# Reading the interface of a DUF2691 minibinder

An aspartate on a target loop sits where side chains from several parts of a 79-residue minibinder converge. The target is a DUF2691 family protein from Bacillota, possibly just one domain of it.

Target sequence: MKGCIIKNDEISIKDICNIIGDVDNYNWLITNIECYPSDEEIVKILDNEYCWIEGRSLLDLLAKEEFQWIWGVFSAFPKEIRLEEVLKYDYPYADGYKGFWENPIALQHPLAVSEIVVWDGSLILVISKKSEVVNALIENNTFAQDLEKYNME

Starting binder: FKEEFLRILGEEMYRRFEPEIDRFIDLMEEYRESGHKDKALKKEYKEVARKLVKNPDVKEFILRYYKDFGEDRIEEYKQ

Modelled complex:
Amino acid sequence: MKGCIIKNDEISIKDICNIIGDVDNYNWLITNIECYPSDEEIVKILDNEYCWIEGRSLLDLLAKEEFQWIWGVFSAFPKEIRLEEVLKYDYPYADGYKGFWENPIALQHPLAVSEIVVWDGSLILVISKKSEVVNALIENNTFAQDLEKYNME
Amino acid sequence: FKEEFLRILGEEMYRRFEPEIDRFIDLMEEYRESGHKDKALKKEYKEVARKLVKNPDVKEFILRYYKDFGEDRIEEYKQ
């Protein structure tokens, strides 16, 4: 389990997805959503308690309009895991969740592989069972640092 | 919060949207005081925010405000 924190105001969820490179290999649950798109179709998709979306469709959504996220937890699941199994567990959340700031870090959803978090419109967290996902972000971004080290400082 | 909105947005724009900005600030503070747990308050301030973001200048200000104060809010969550 590895995580990073990214305080760069120029990096978007779209940029994160491009760096990690395998987004379309997963289905995604998006929860604790607060964002302000202008596109009415995107509003309809995201103005819910959760959004279950294939990785390719998520990439298409992010490419259609660039908009700001205030809150959001994007949880990645292997494609063989079905929504009905995912919904047996509590929705991951960011707004009010203290666990990001406590070691050891963990994924909130038991079946998730990775978690991308937009935190209070100001920073991004990434937590993953796949250390190469987090390492790629740290190696490609001067503002990205290890989350557990950040928590100890 | 009101002082930060005024400083960034400017006096003329703030006066135009003052009732809705004041309501947004009050709801956010009340939500924060609930420990970020009152879903009804969150829903209400999001509805006010949707109205405010229809104006591009106000939208940019609100989004920039979140960016500027995020790190300070981390310390609040850690407590």

That aspartate is Asp95. The binder's helix 3 also meets the target's Glu34, Tyr36 and Asp47, while helix 4 reaches Asp120, Trp101 and Trp119. Every structure and outcome here comes from computation, with nothing measured in a lab. Each variant is made from, and compared with, the best design so far.

## The target's Tyr36 and Asp120

If we introduce H36G+V53L+K59E, should we expect the binder to improve?

Prediction: No, expect a decline. Beforehand, the binder's loop residue His36 hydrogen-bonds to the target's Asp95, while its Val53 and Lys59 contact the target's Tyr36. The variant cannot be placed reliably on the target, so the cause stays open.

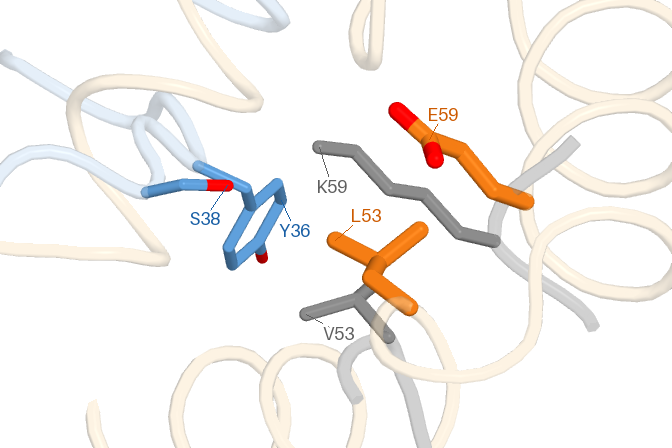
K59E and V53L, laid onto the earlier pose near the target's Tyr36 and Ser38, with old side chains gray, new ones orange and target residues blue. In every panel, a dashed line is a polar contact in that particular model; some don't hold up in repeat predictions, and the text doesn't count them.

In which direction does Y66H push binding?

Prediction: Sharply upward. On binder helix 4, Tyr66 rests against the target's Ile70, Asp120 and Gly121. Histidine lets go of Gly121 but adds a hydrogen bond to Asp120, suggesting that a compact ring with a well-placed donor suits this spot. The edit is kept.

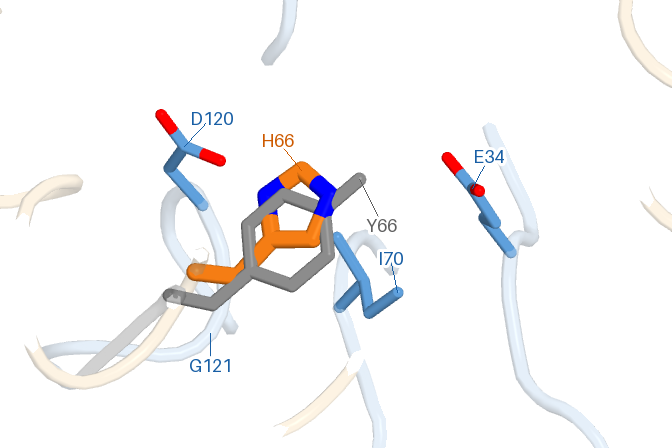
Y66H with the target's Glu34, Ile70, Asp120 and Gly121.

## Helix 4 and the binder's helix 2

Does K67R+E71Q+Y77R loosen the binder's hold?

Prediction: Yes, the hold is reduced. Along helix 4, Arg67 loses lysine's contact with the target's Asp9, and Gln71 gives up a salt bridge to the target's Lys7. Arg77 pairs with the target's Asp95 and Asp120 but leaves Gly96, Tyr97, Lys98 and Trp101, which tyrosine covered. The new charge pairs apparently cannot repay the combined losses.

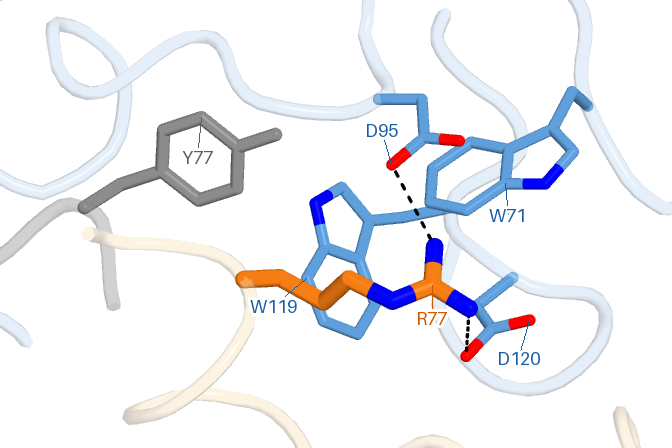
Y77R with the target's Trp71, Asp95, Trp119 and Asp120, the old binder laid onto the new pose.

Does F24H help or hurt?

Prediction: Neither. On binder helix 2, neither phenylalanine nor histidine makes lasting contact with the target, which fits the lack of change. Phe24 stays.

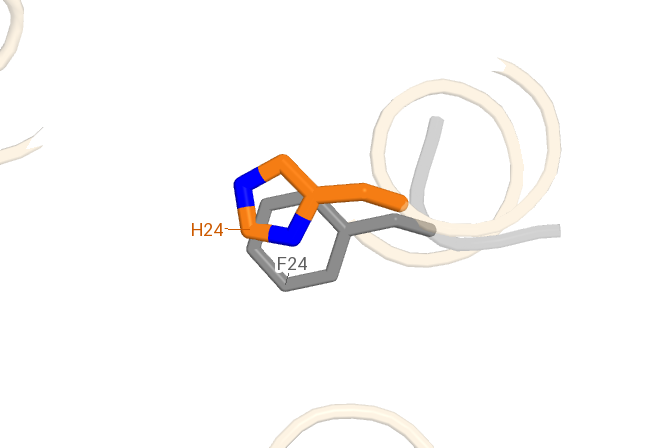
F24H, with no target residue near enough to draw.

## Around the target's Asp95 and Asp47

Is H36N+V53A+K59H an improvement on the best design so far?

Prediction: No, a step backward. The binder's Asn36 keeps the hydrogen bond to the target's Asp95 but loses histidine's packing there and on Gly96. The binder's Ala53 and His59 both touch the target's Tyr36, though lysine's hydrogen bond to its backbone is gone. Either loss could matter.

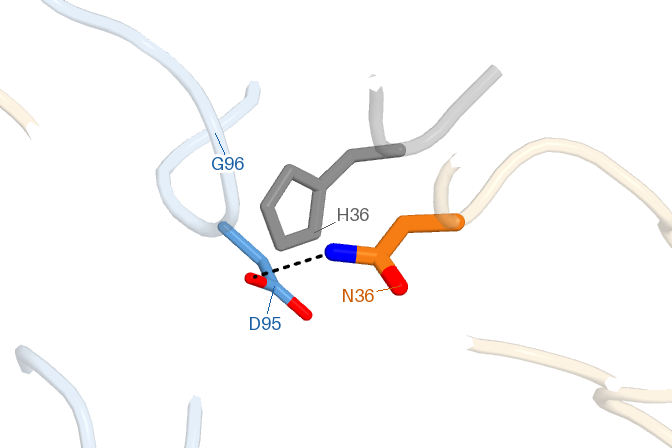
H36N beside the target's Asp95 and Gly96.

Does Y45R enhance affinity?

Prediction: Yes, enhanced. On binder helix 3, Tyr45 packs against and hydrogen-bonds to the target's Glu34. Arginine instead forms a salt bridge with the target's Asp95, and the binder's Lys42 gains a hydrogen bond to that residue's backbone. A long, positive side chain seems well matched to this acidic patch. Arg45 is carried forward.

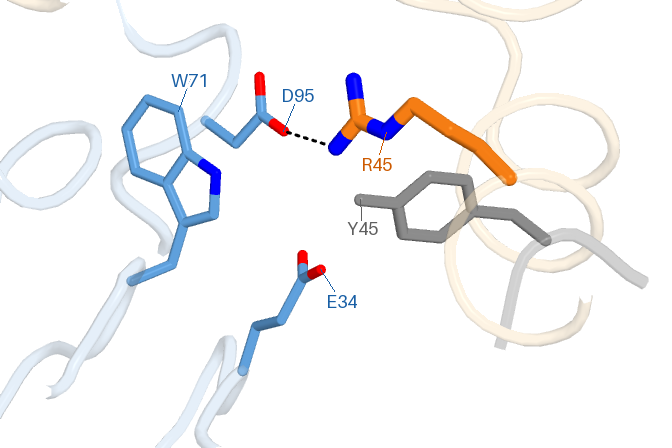
Y45R with the target's Glu34, Trp71 and Asp95.

Should we expect R50W+K59I+R73M to improve the binder?

Prediction: No, expect a decline. The binder's Trp50 finds the target's Tyr36 and Val43, but arginine's salt bridge to Asp47 goes. Its Ile59 loses the backbone hydrogen bond to the target's Tyr36, and Met73 cannot pair with the target's Asp120. Replacing these positive residues with nonpolar ones probably costs more than the new packing returns.

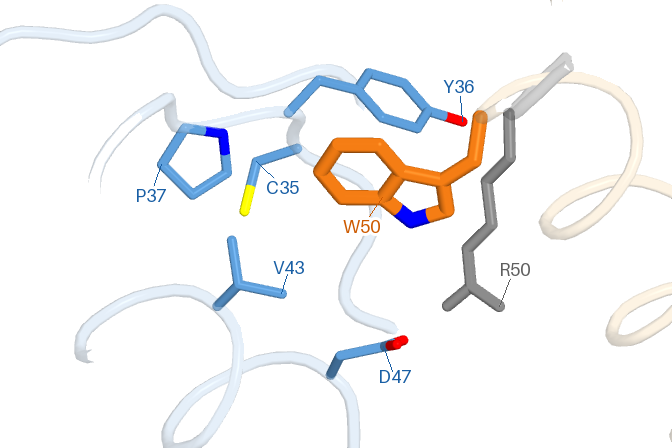
R50W with the target's Cys35, Tyr36, Pro37, Val43 and Asp47.

## Along helix 4, from Asp9 to the tryptophans

Which way does K78R move binding?

Prediction: Steeply downward. Near the end of binder helix 4, Lys78 lies against the target's Trp101. Arginine leaves that ring and hydrogen-bonds to the backbone of the target's Tyr150, Asn151 and Glu153. The charge is unchanged, so the lost packing may be what matters.

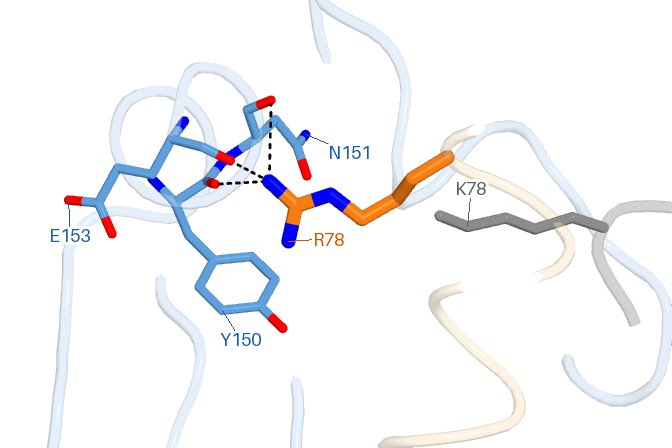
K78R with the target's Tyr150, Asn151 and Glu153, the old binder laid onto the new pose.

Does K67E weaken the grip on the target?

Prediction: Yes, it weakens. The binder's Lys67 sits against the target's Asp9, so glutamate brings two negative charges together, and repulsion is a likely cause. The salt bridge from the binder's Glu71 to the target's Lys7 also disappears.

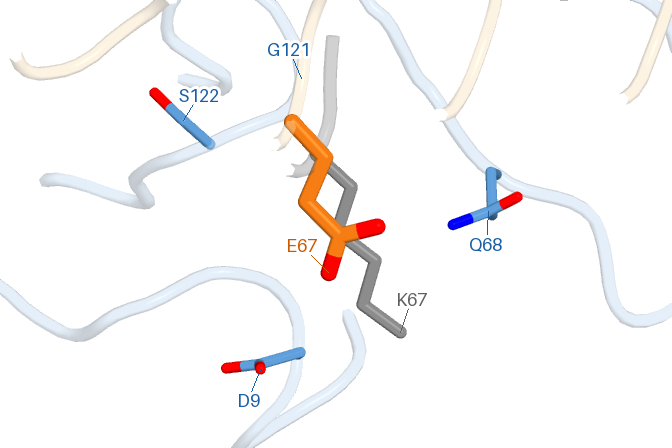
K67E with the target's Asp9, Gln68, Gly121 and Ser122.

Is V53A+I74L+Y77F a help or a hindrance?

Prediction: A help. The binder's Ala53 still touches the target's Tyr36, and Leu74 keeps isoleucine's contacts with the target's Trp101 and Trp119. Phe77 drops tyrosine's hydrogen bond to the target's Asp95 and lies along Gly96, Tyr97, Lys98 and Trp119. A better nonpolar fit is plausible, though no single edit can claim the gain. All three are kept.

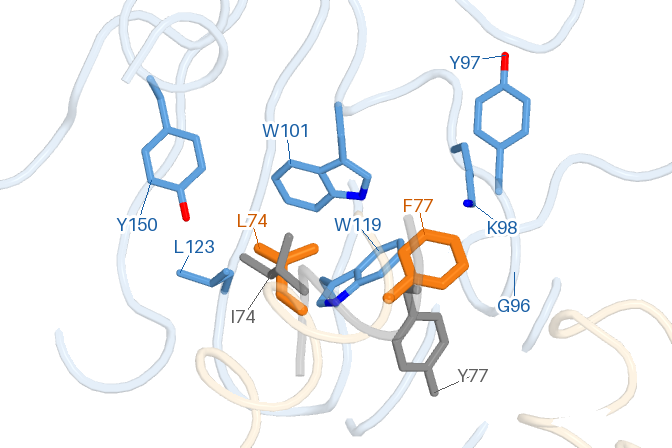
Y77F and I74L with the target's Gly96, Tyr97, Lys98, Trp101, Trp119, Leu123 and Tyr150.

Does R73N improve on the best design so far?

Prediction: No, a large step backward. On helix 4, Arg73 forms a salt bridge with the target's Asp120. The shorter, neutral asparagine manages only a hydrogen bond, and the binder's Glu71 loses its pairing with the target's Lys7. Asp120 appears to need a charged partner here.

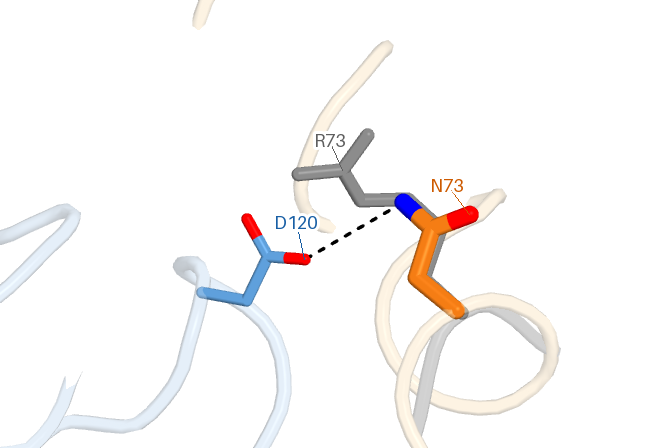
R73N beside the target's Asp120.

Does L74F+K78R+Q79N show higher affinity?

Prediction: No, much diminished. The binder's Phe74 keeps both tryptophan contacts and also reaches the target's Leu123 and Tyr150, but Arg78 again abandons Trp101. At the binder's tip, Asn79 loses glutamine's faint contact with the target's Lys98. K78R fares badly alone, so this result says little about Phe74.

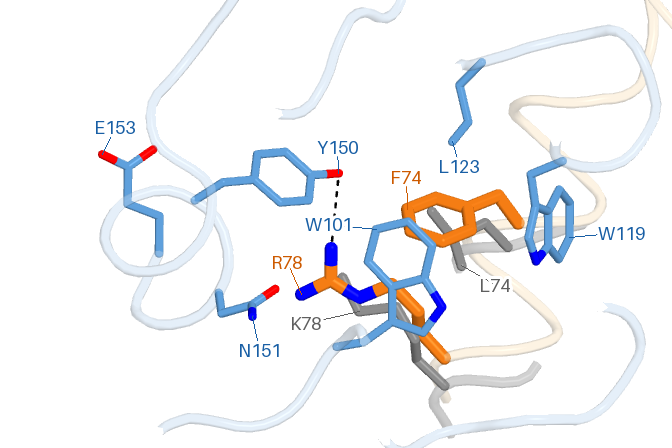
L74F and K78R with the target's Trp101, Trp119, Leu123, Tyr150, Asn151 and Glu153.

## Helix 3 and the target's loops

With K39R, should we expect a better binder?

Prediction: No, expect a decline. This position on binder helix 3 has no stable target contact with either side chain. The contacts do not explain the drop.

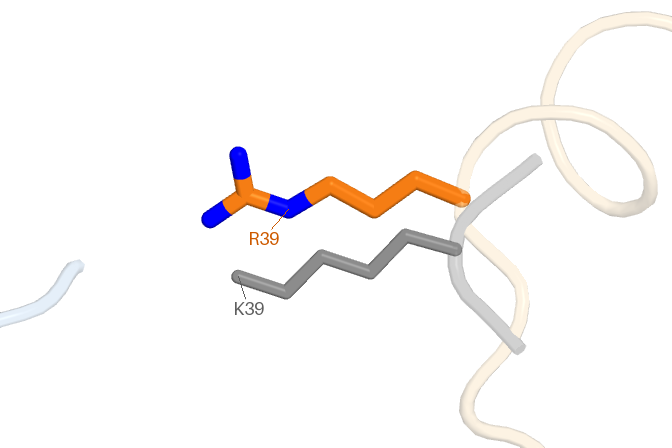
K39R, with no target residue close enough to show.

Where does Y31R+K59Q+H66D take binding?

Prediction: Far downward. The edits replace the binder's Tyr31, Lys59 and His66, which hydrogen-bond to the target's Asp95, Tyr36 and Asp120 respectively. No trustworthy pose emerges. An aspartate facing Asp120 would plausibly be repelled, but the three effects cannot be separated.

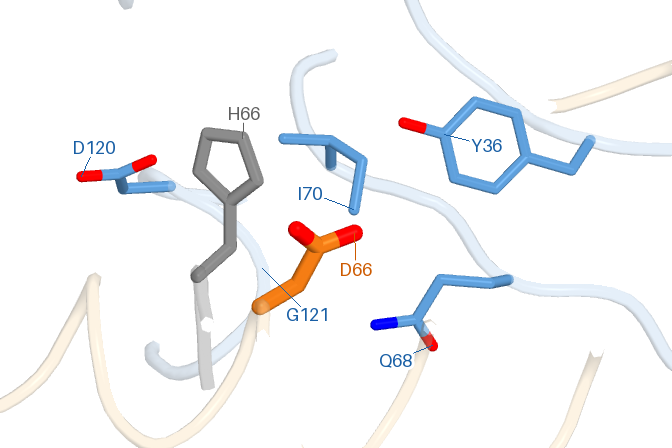
H66D with the target's Tyr36, Gln68, Ile70, Asp120 and Gly121.

Does K39R+R50K+L63Y reduce the binder's hold?

Prediction: No, the hold becomes firmer. The binder's Arg39 remains out of contact, and Lys50 preserves the salt bridge to the target's Asp47. On helix 4, Tyr63 keeps leucine's packing against the target's Gln68 and Ile70, extends to Tyr36, and hydrogen-bonds to the backbone of Tyr36 and Gln68. That makes it the likeliest contributor, although it is not tested alone. All three edits are kept.

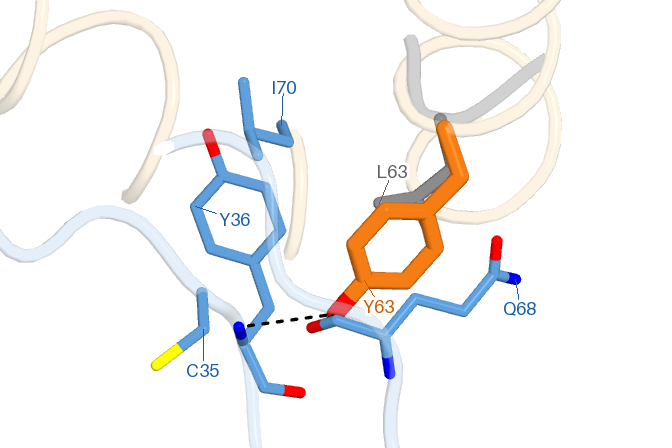
L63Y with the target's Cys35, Tyr36, Gln68 and Ile70.

Does H36F help or hurt?

Prediction: It hurts. The binder's His36 only grazes the target's Asp95 and Gly96, and phenylalanine grazes just Gly96. The binder's Tyr31 also loses its hydrogen bond to the Asp95 backbone, so the nonpolar ring may unsettle this polar corner.

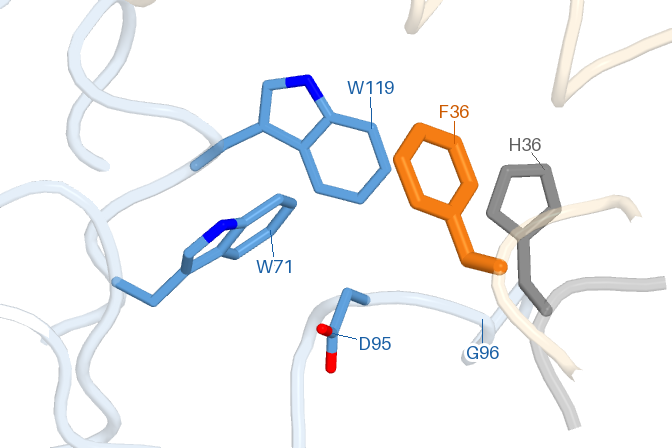
H36F with the target's Trp71, Asp95, Gly96 and Trp119.

Is Y31H+Y63L+E75K a step up from the best design so far?

Prediction: No, a long step back. The binder's His31 bonds to the side chain of the target's Asp95 instead of its backbone, and position 75 stays out of contact. Leu63 gives up tyrosine's backbone hydrogen bonds and its packing against the target's Tyr36. This fits an important role for Tyr63 without proving one.

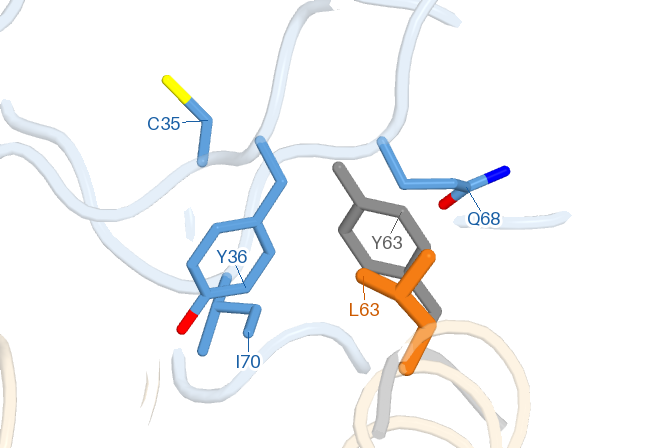
Y63L with the target's Cys35, Tyr36, Gln68 and Ile70.

## What this target wants

The best design overall carries K39R+Y45R+R50K+V53A+L63Y+Y66H+I74L+Y77F. It is predicted to bind far better than the start, with a confidently modelled interface.

Final binder: FKEEFLRILGEEMYRRFEPEIDRFIDLMEEYRESGHKDRALKKERKEVAKKLAKNPDVKEFIYRYHKDFGEDRLEEFKQ

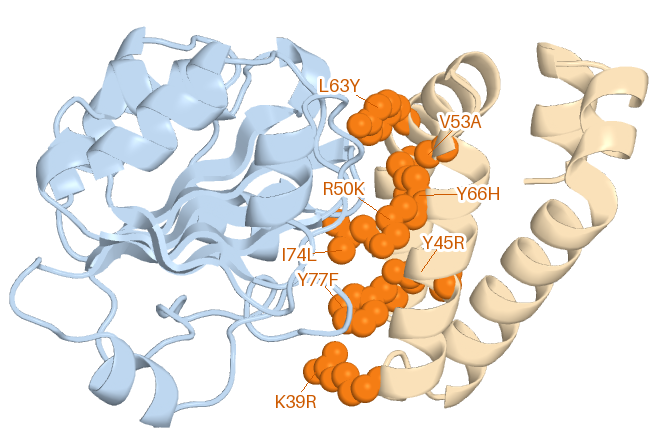
The final complex, target pale blue and binder pale orange, with side chains that differ from the start as orange spheres.

The predictions favor hydrogen-bond donors and positive charges facing the target's acidic residues. Single edits support the binder's His66 and Arg73 at Asp120, and its Arg45 at Asp95, which in the final model also pairs with the target's Glu34. The binder's Lys50 serves the target's Asp47, while its Tyr31 and Lys42 hold the Asp95 backbone.

At the target's Trp101 and Trp119, the predictions favor packing, supplied by the binder's Leu74, Phe77 and Lys78. Between the target's Tyr36 and Gln68, they favor an aromatic that can also hydrogen-bond, the binder's Tyr63. Support for Tyr63, Leu74 and Phe77 comes only from combined edits.

On the binder, the predictions argue against an acid at position 67, a neutral residue at 73 and phenylalanine at 36. They also disfavor arginine at 78, where even a swap that keeps the charge and adds hydrogen bonds gives up the contact with the target's Trp101.